Mutating an antibody Fv against a putative Se/S carrier protein

The starting design was an antibody Fv modelled against a putative Se/S carrier protein-like domain-containing protein from a Fermentibacteria bacterium. Every structure and effect described here rests on a computed model of the interface, not on measurement.

Target sequence: MADHLYMIFKSMTHVLSAERTARKSGIFCRMVPIPREISTDCGMCISVKTQDGPAFLDAVKEKGLEPERVEEHEGSGPKSRCYYS

Starting design: VH: EVQLQESGPSLVKPSQTLSLTCSVTGDSITNKYWSWIRKFPGNKLEYMGYINIDGDTDYHPSLKSRISITRDTSKNQYYLQLNSVTTEDTATYYCASGSGSVWGAGTTVTVSS VL: DIVLTQSPATLSVTPGDSVSLSCRASQSVVMFLHWYQQKSHESPRLLIKYANQLVSGIPSRFSGSGSGTDFTLSINSVETEDFGMYFCQQTPRLLKTFGGGTKLEIK

Numbering is sequential along each chain, and antibody residues are marked heavy or light. The light chain covered a target helix carrying Pro54, Leu57 and Asp58, together with nearby Leu5, while its CDR-L3 ran along the target strand containing Val70 and Glu71. The heavy chain met target loop residues Lys10, Gly64 and Glu66, as well as His14 in another helix. Each variant was compared with the parent, meaning the best design so far.

The variant with tryptophan in place of light Phe32 was assessed against the parent, and its predicted binding was judged far worse. This CDR-L1 phenylalanine had lain against target Leu5, Gly53, Leu57 and Val70, a nonpolar patch between helix and strands. The variant could not be placed reliably on the target, and the larger ring may simply not have fitted.

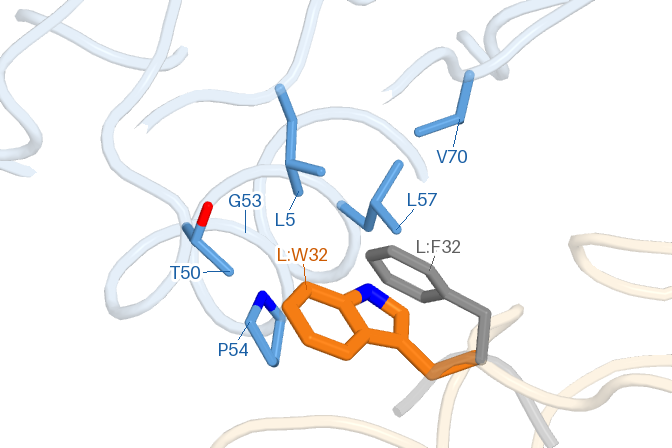
Tryptophan in place of light Phe32 near target Leu5, Leu57 and Val70, with the old side chain gray, the new one orange and target residues blue. Only one of the repeated predictions is pictured each time, with dashes for its possible hydrogen bonds; the description keeps to bonds found in a majority of the models.

With glutamate in place of heavy Asp56 and leucine in place of light Tyr50, binding was expected to be severely compromised. The aspartate, in CDR-H2, had touched target Lys10. The tyrosine, in CDR-L2, had covered target Pro54, Leu57 and Asp58 and hydrogen-bonded to the last, a bond leucine cannot make. No dependable pose emerged, and the two effects could not be separated.

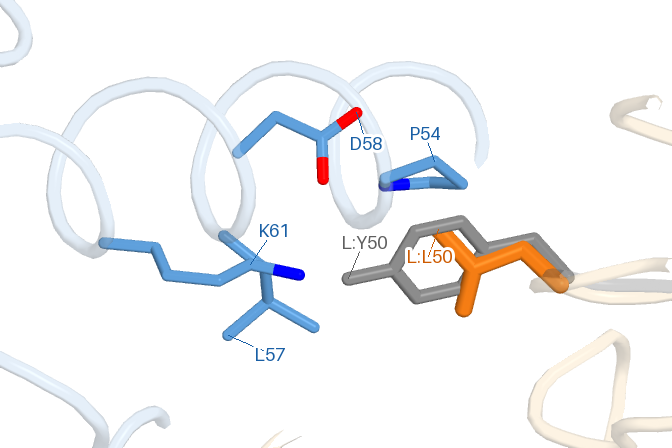
Leucine in place of light Tyr50, overlaid on the parent's pose near target Pro54, Leu57 and Asp58.

When introduced together, lysine in place of heavy Tyr50 and tyrosine in place of heavy Ser99 impaired predicted binding. Heavy Tyr50, in CDR-H2, had made no consistent target contact, and the CDR-H3 serine had only grazed target Lys61. The variant's position was uncertain, and such sparse contacts did not explain the loss.

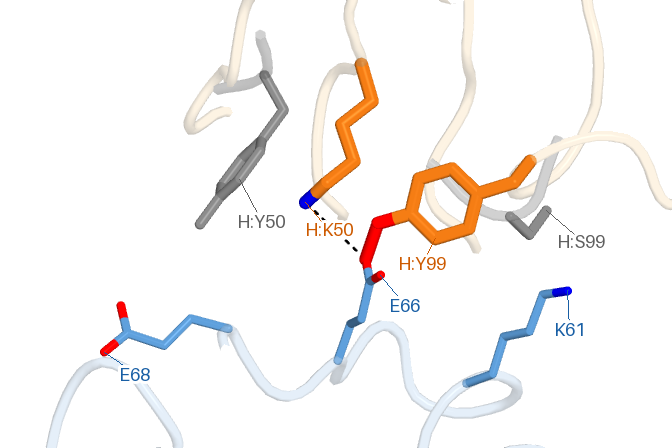
Lysine in place of heavy Tyr50 and tyrosine in place of heavy Ser99, with target Lys61, Glu66 and Glu68.

The variant with leucine in place of heavy Ile53 and arginine in place of heavy Ser99 was predicted to bind far less strongly. The CDR-H2 isoleucine had rested on target His14 and Gly64, and the model no longer settled on a pose. Leucine branches differently, and arginine may have brought unwelcome bulk or charge near target Lys61.

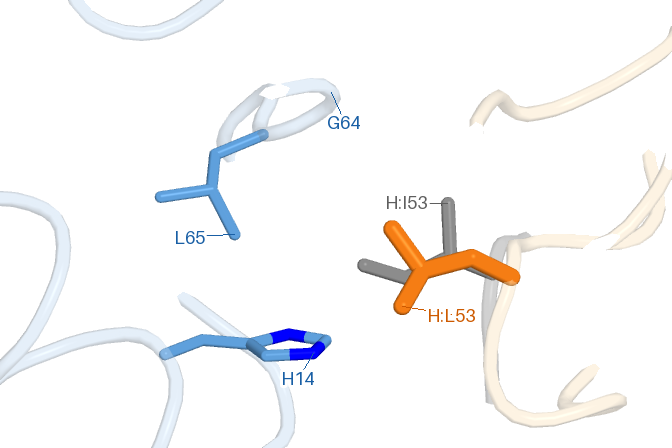
Leucine in place of heavy Ile53, overlaid on the parent's pose near target His14, Gly64 and Leu65.

Checked computationally, leucine in place of heavy Ile53 with serine in place of light Leu94 looked like a downgrade. The CDR-L3 leucine had only brushed target Glu68, and again no trustworthy pose resulted. Two losses sharing the heavy-chain leucine cast suspicion on it, although it was never tried alone.

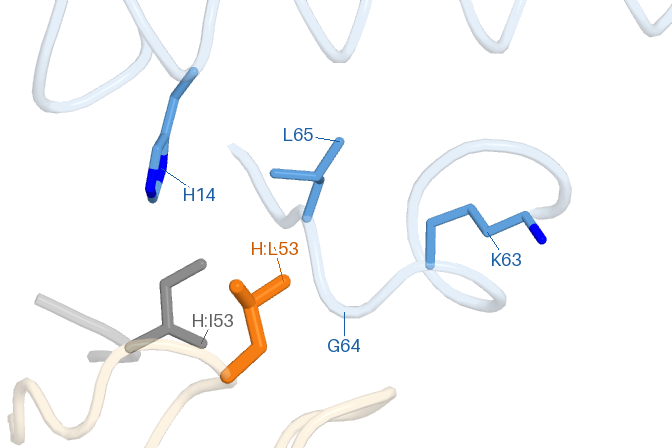
Leucine in place of heavy Ile53, with target His14, Lys63, Gly64 and Leu65.

A variant with valine in place of heavy Tyr50 and alanine in place of light Val30 was judged far worse in predicted binding. The CDR-L1 valine had nestled among target Met1, Leu5 and Glu72, where alanine would offer less nonpolar surface. The tyrosine, despite lacking steady target contact, might have supported the antibody's own loops. Without a reliable pose, both ideas remained conjecture.

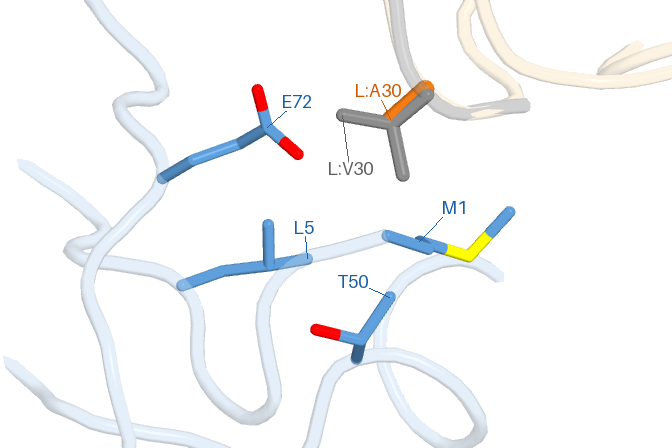
Alanine in place of light Val30, overlaid on the parent's pose near target Met1, Leu5 and Glu72.

With arginine in place of light Val30 and phenylalanine in place of light Tyr50, binding was expected to be badly weakened. The first mutation put a long, charged side chain where valine had met target Met1 and Leu5. The second removed the hydroxyl available to bond with target Asp58. Either could account for the poorly defined complex.

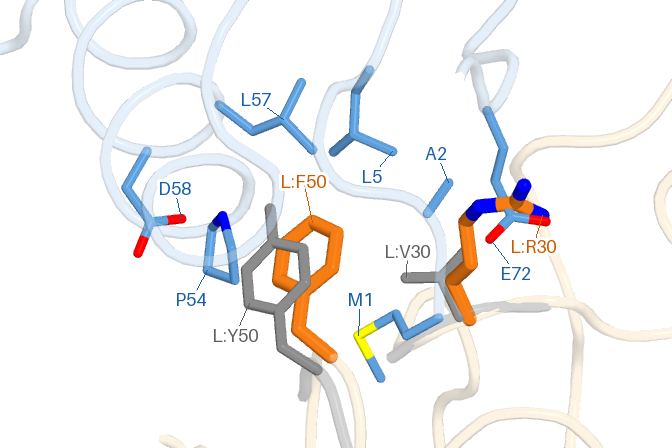
Arginine in place of light Val30 and phenylalanine in place of light Tyr50, overlaid on the parent's pose near target Leu5, Leu57, Asp58 and Glu72.

Introducing serine in place of heavy Asp58 and glutamine in place of light Phe32 had essentially no effect on predicted binding. The CDR-H2 aspartate's salt bridge to target Lys10 disappeared, and glutamine kept only the ring's contact with target Leu57. Light Met31, however, left target Thr50 for Leu5 and Gly53, perhaps compensating. Light position 32 thus seemed to accept a smaller, neutral residue more readily than a larger ring. The starting design remained the parent.

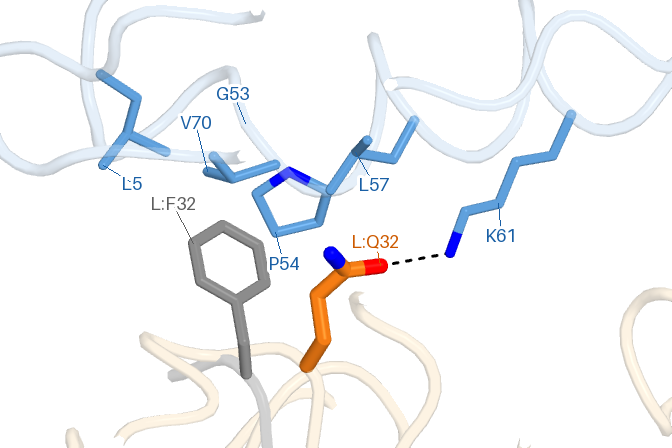
Glutamine in place of light Phe32, with target Leu5, Gly53, Leu57 and Val70.

The variant with arginine in place of light Ser28 was predicted to bind more strongly. The CDR-L1 serine had scarcely reached target Glu72, whereas arginine formed a salt bridge with it. A long, positive side chain apparently suited this acidic end of the strand, and the variant became the parent.

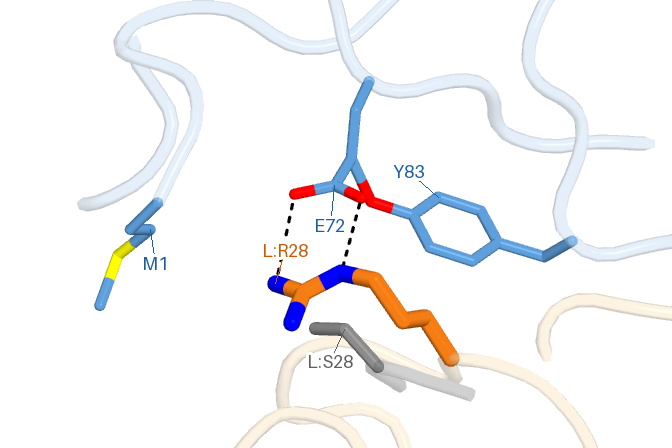
Arginine in place of light Ser28, with target Met1, Glu72 and Tyr83.

In the model, isoleucine in place of heavy Thr57 with aspartate in place of heavy Ser101 looked like an upgrade. Heavy position 57, in CDR-H2, kept its backbone hydrogen bond to target Lys10, and heavy position 101, in CDR-H3, had no steady target contact before or after. The contacts left the gain unexplained. Both mutations were carried forward.

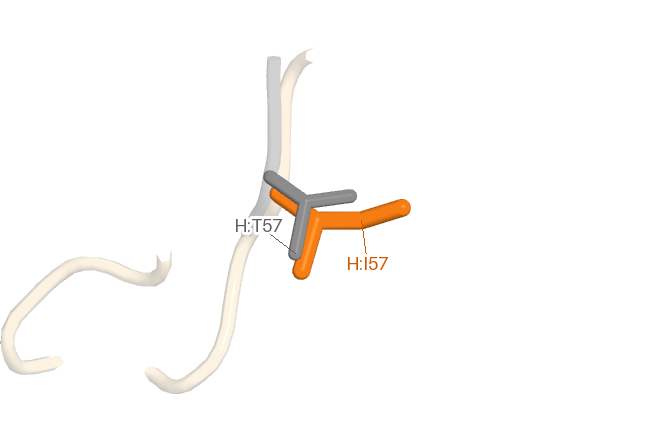
Isoleucine in place of heavy Thr57, with no target residue near enough to be drawn.

The variant with serine in place of heavy Asn31 and valine in place of light Pro92 was judged better in predicted binding. The CDR-H1 serine merely skimmed target Lys63 and Gly64, much as asparagine had skimmed the latter. Valine preserved proline's backbone hydrogen bond to target Val70, and neighboring light Arg93 gained a bond to that residue's backbone. Removing proline's constraint may have let CDR-L3 settle against the strand, though neither mutation was isolated. Both joined the parent.

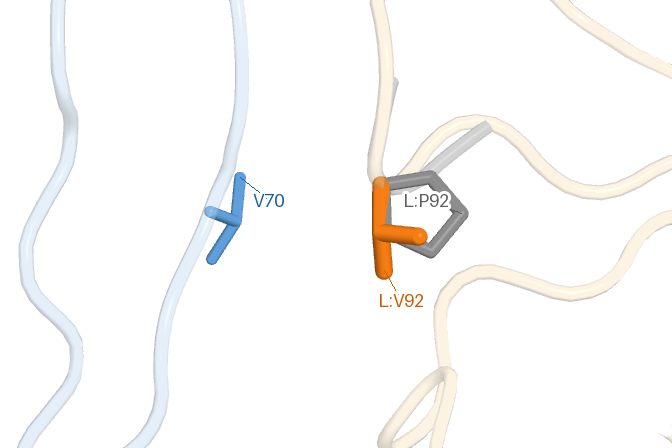
Valine in place of light Pro92, with target Val70.

With lysine in place of light Tyr50, binding was expected to be greatly compromised. In this parent, the tyrosine covered target Pro54, Leu57 and Asp58 and hydrogen-bonded to both Asp58 and Lys61. The variant had no dependable pose. Lysine could in principle pair with the aspartate, but charge was apparently no substitute for tyrosine's shape and hydroxyl.

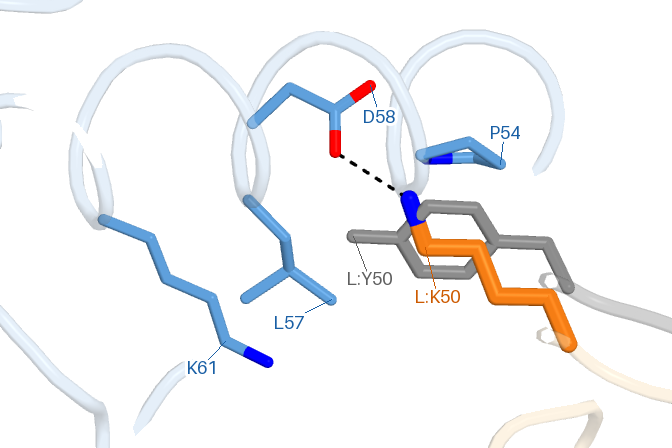
Lysine in place of light Tyr50, with target Pro54, Leu57, Asp58 and Lys61.

When introduced alone, tryptophan in place of light Tyr50 sharply impaired predicted binding. It retained the packing against target Pro54, Leu57 and Asp58 and a hydrogen bond to Asp58, losing only the bond to Lys61. That hardly explained so large a drop, but it suggested that this site needed tyrosine's particular geometry.

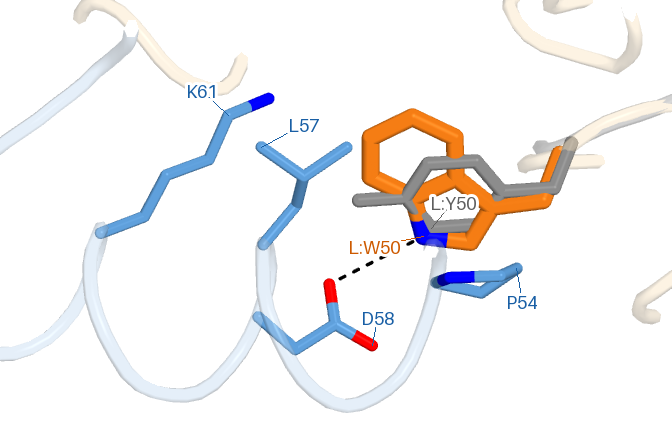
Tryptophan in place of light Tyr50, with target Pro54, Leu57, Asp58 and Lys61.

The variant with asparagine in place of heavy Lys32 and glutamine in place of heavy Asn52 was predicted to bind less strongly. These CDR-H1 and CDR-H2 positions made only glancing contacts, before and after, around target Gly64 and His14 respectively. Elsewhere, heavy Asp54 gained packing on target His14 and heavy Asp58 regained a bridge to target Lys10. Yet light Val30, Arg93 and Leu94 lost their packing against target Leu5, Arg69 and Glu66 respectively, hinting at a shift that cost the light chain.

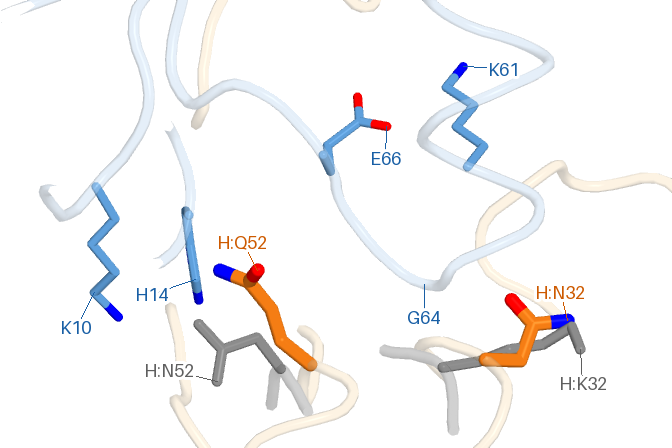
Asparagine in place of heavy Lys32 and glutamine in place of heavy Asn52, with target Lys10, His14, Gly64 and Glu66.

Checked computationally, tryptophan in place of light Tyr50 with methionine in place of light Arg93 looked like a major downgrade. Tryptophan again missed the bond to target Lys61. Methionine still touched target Arg69 but lost arginine's salt bridge to target Glu71 and hydrogen bond to the Val70 backbone. Since tryptophan alone had fared very poorly, methionine's share was unclear.

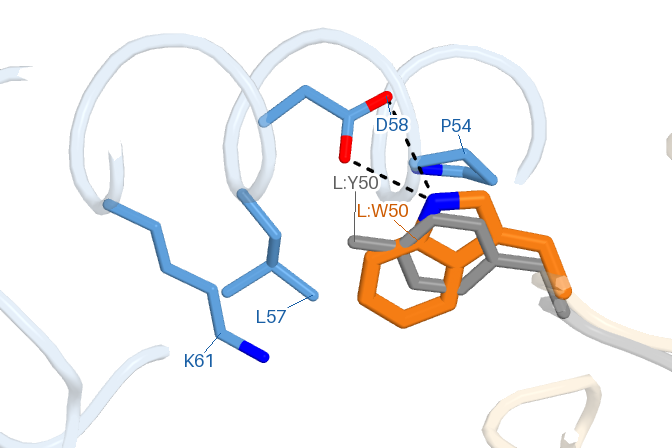
Tryptophan in place of light Tyr50, with target Pro54, Leu57, Asp58 and Lys61.

A variant with serine in place of heavy Tyr33 and aspartate in place of light Phe32 was judged worse in predicted binding. The CDR-H1 tyrosine's packing and hydrogen bond with target Glu66 gave way to faint contacts, and aspartate hardly reached target Leu57 and Val70. Light Met31 picked up target Leu5, but light Val30 lost it, and light Arg28 lost packing on target Glu72. Removing two rings and placing a charge at a nonpolar patch plausibly outweighed that small compensation.

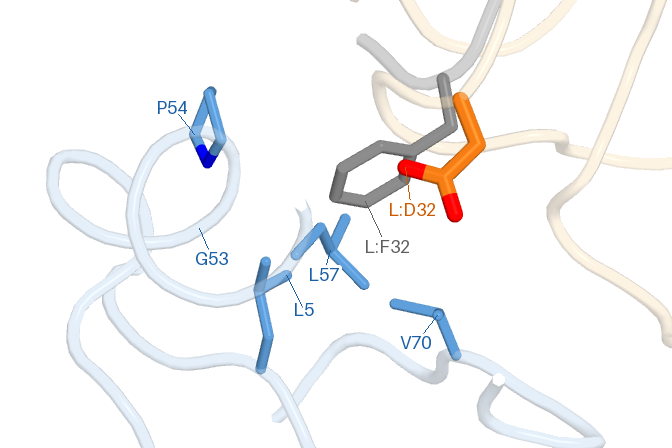
Aspartate in place of light Phe32, with target Leu5, Leu57 and Val70.

With aspartate in place of heavy Asn52 and alanine in place of light Leu94, binding was expected to improve. Where asparagine had grazed target His14, aspartate formed a salt bridge with target Lys10, and heavy Asp56 gained one too. Alanine gave up leucine's contact with target Glu66 but kept the packing and backbone hydrogen bond with Glu68. The acidic cluster offered a likely, though unisolated, explanation. This variant became the parent.

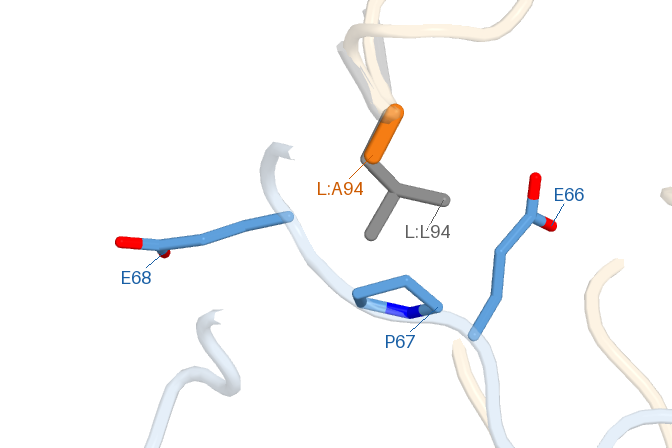
Alanine in place of light Leu94, with target Glu66, Pro67 and Glu68.

When introduced together, isoleucine in place of light Val30 and phenylalanine in place of light Met31 impaired predicted binding. Isoleucine kept target Leu5 and Glu72 but lost Met1, which phenylalanine took up while retaining methionine's contacts with target Thr50 and Pro54. The contacts changed too little to explain the result, although two bulkier neighbors may have crowded CDR-L1.

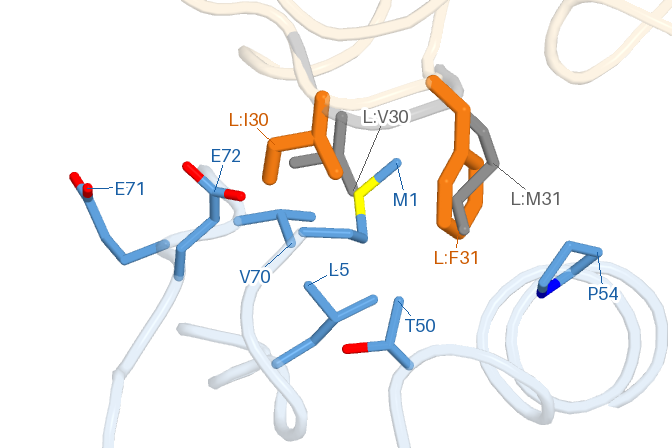
Isoleucine in place of light Val30 and phenylalanine in place of light Met31, with target Met1, Leu5, Thr50, Pro54 and Glu72.

The best design overall carried heavy Ser31, Asp52, Ile57 and Asp101 with light Arg28, Val92 and Ala94. Its interface was modelled with confidence, and its predicted binding was far better than that of the starting design.

Final design: VH: EVQLQESGPSLVKPSQTLSLTCSVTGDSITSKYWSWIRKFPGNKLEYMGYIDIDGDIDYHPSLKSRISITRDTSKNQYYLQLNSVTTEDTATYYCASGSGDVWGAGTTVTVSS VL: DIVLTQSPATLSVTPGDSVSLSCRASQRVVMFLHWYQQKSHESPRLLIKYANQLVSGIPSRFSGSGSGTDFTLSINSVETEDFGMYFCQQTVRALKTFGGGTKLEIK

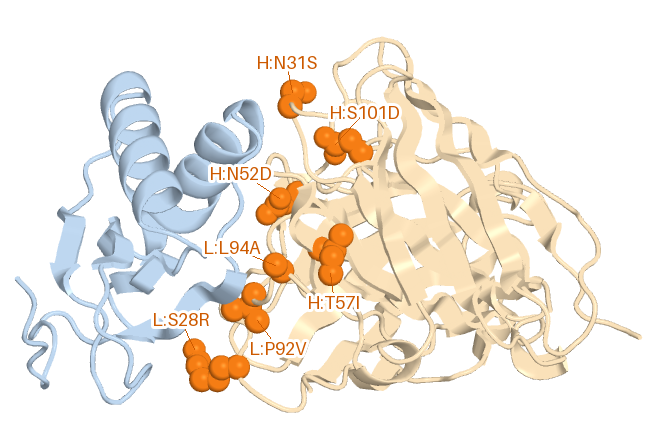
The final complex, with the target pale blue, the antibody pale orange and side chains that differ from the start as orange spheres.

The predictions favored tyrosine at light position 50, lying across target Pro54, Leu57 and Asp58, with light Lys49 also pairing with that aspartate. They favored retaining light Val30, Met31 and Phe32 over the largely nonpolar surface around target Leu5, although glutamine at light position 32 was tolerated in one pairing. On the heavy side, the best design kept Tyr33 against target Glu66 and Ile53 against target Gly64.

Around this core, the predictions favored complementary charges: light Arg28, Arg93 and Lys96 faced target Glu72, Glu71 and Glu66, while heavy Asp52, Asp54 and Asp56 surrounded target Lys10. Light positions 92 and 94 bonded through their backbones to target Val70 and Glu68, and modest side chains, valine and alanine, sufficed there. The clearest changes to avoid were replacing light Tyr50 and enlarging light Phe32. Variants altering light Val30, heavy Tyr50, heavy Ile53 or heavy Ser99 also lost predicted binding, but always with a second mutation present, so those warnings were less certain.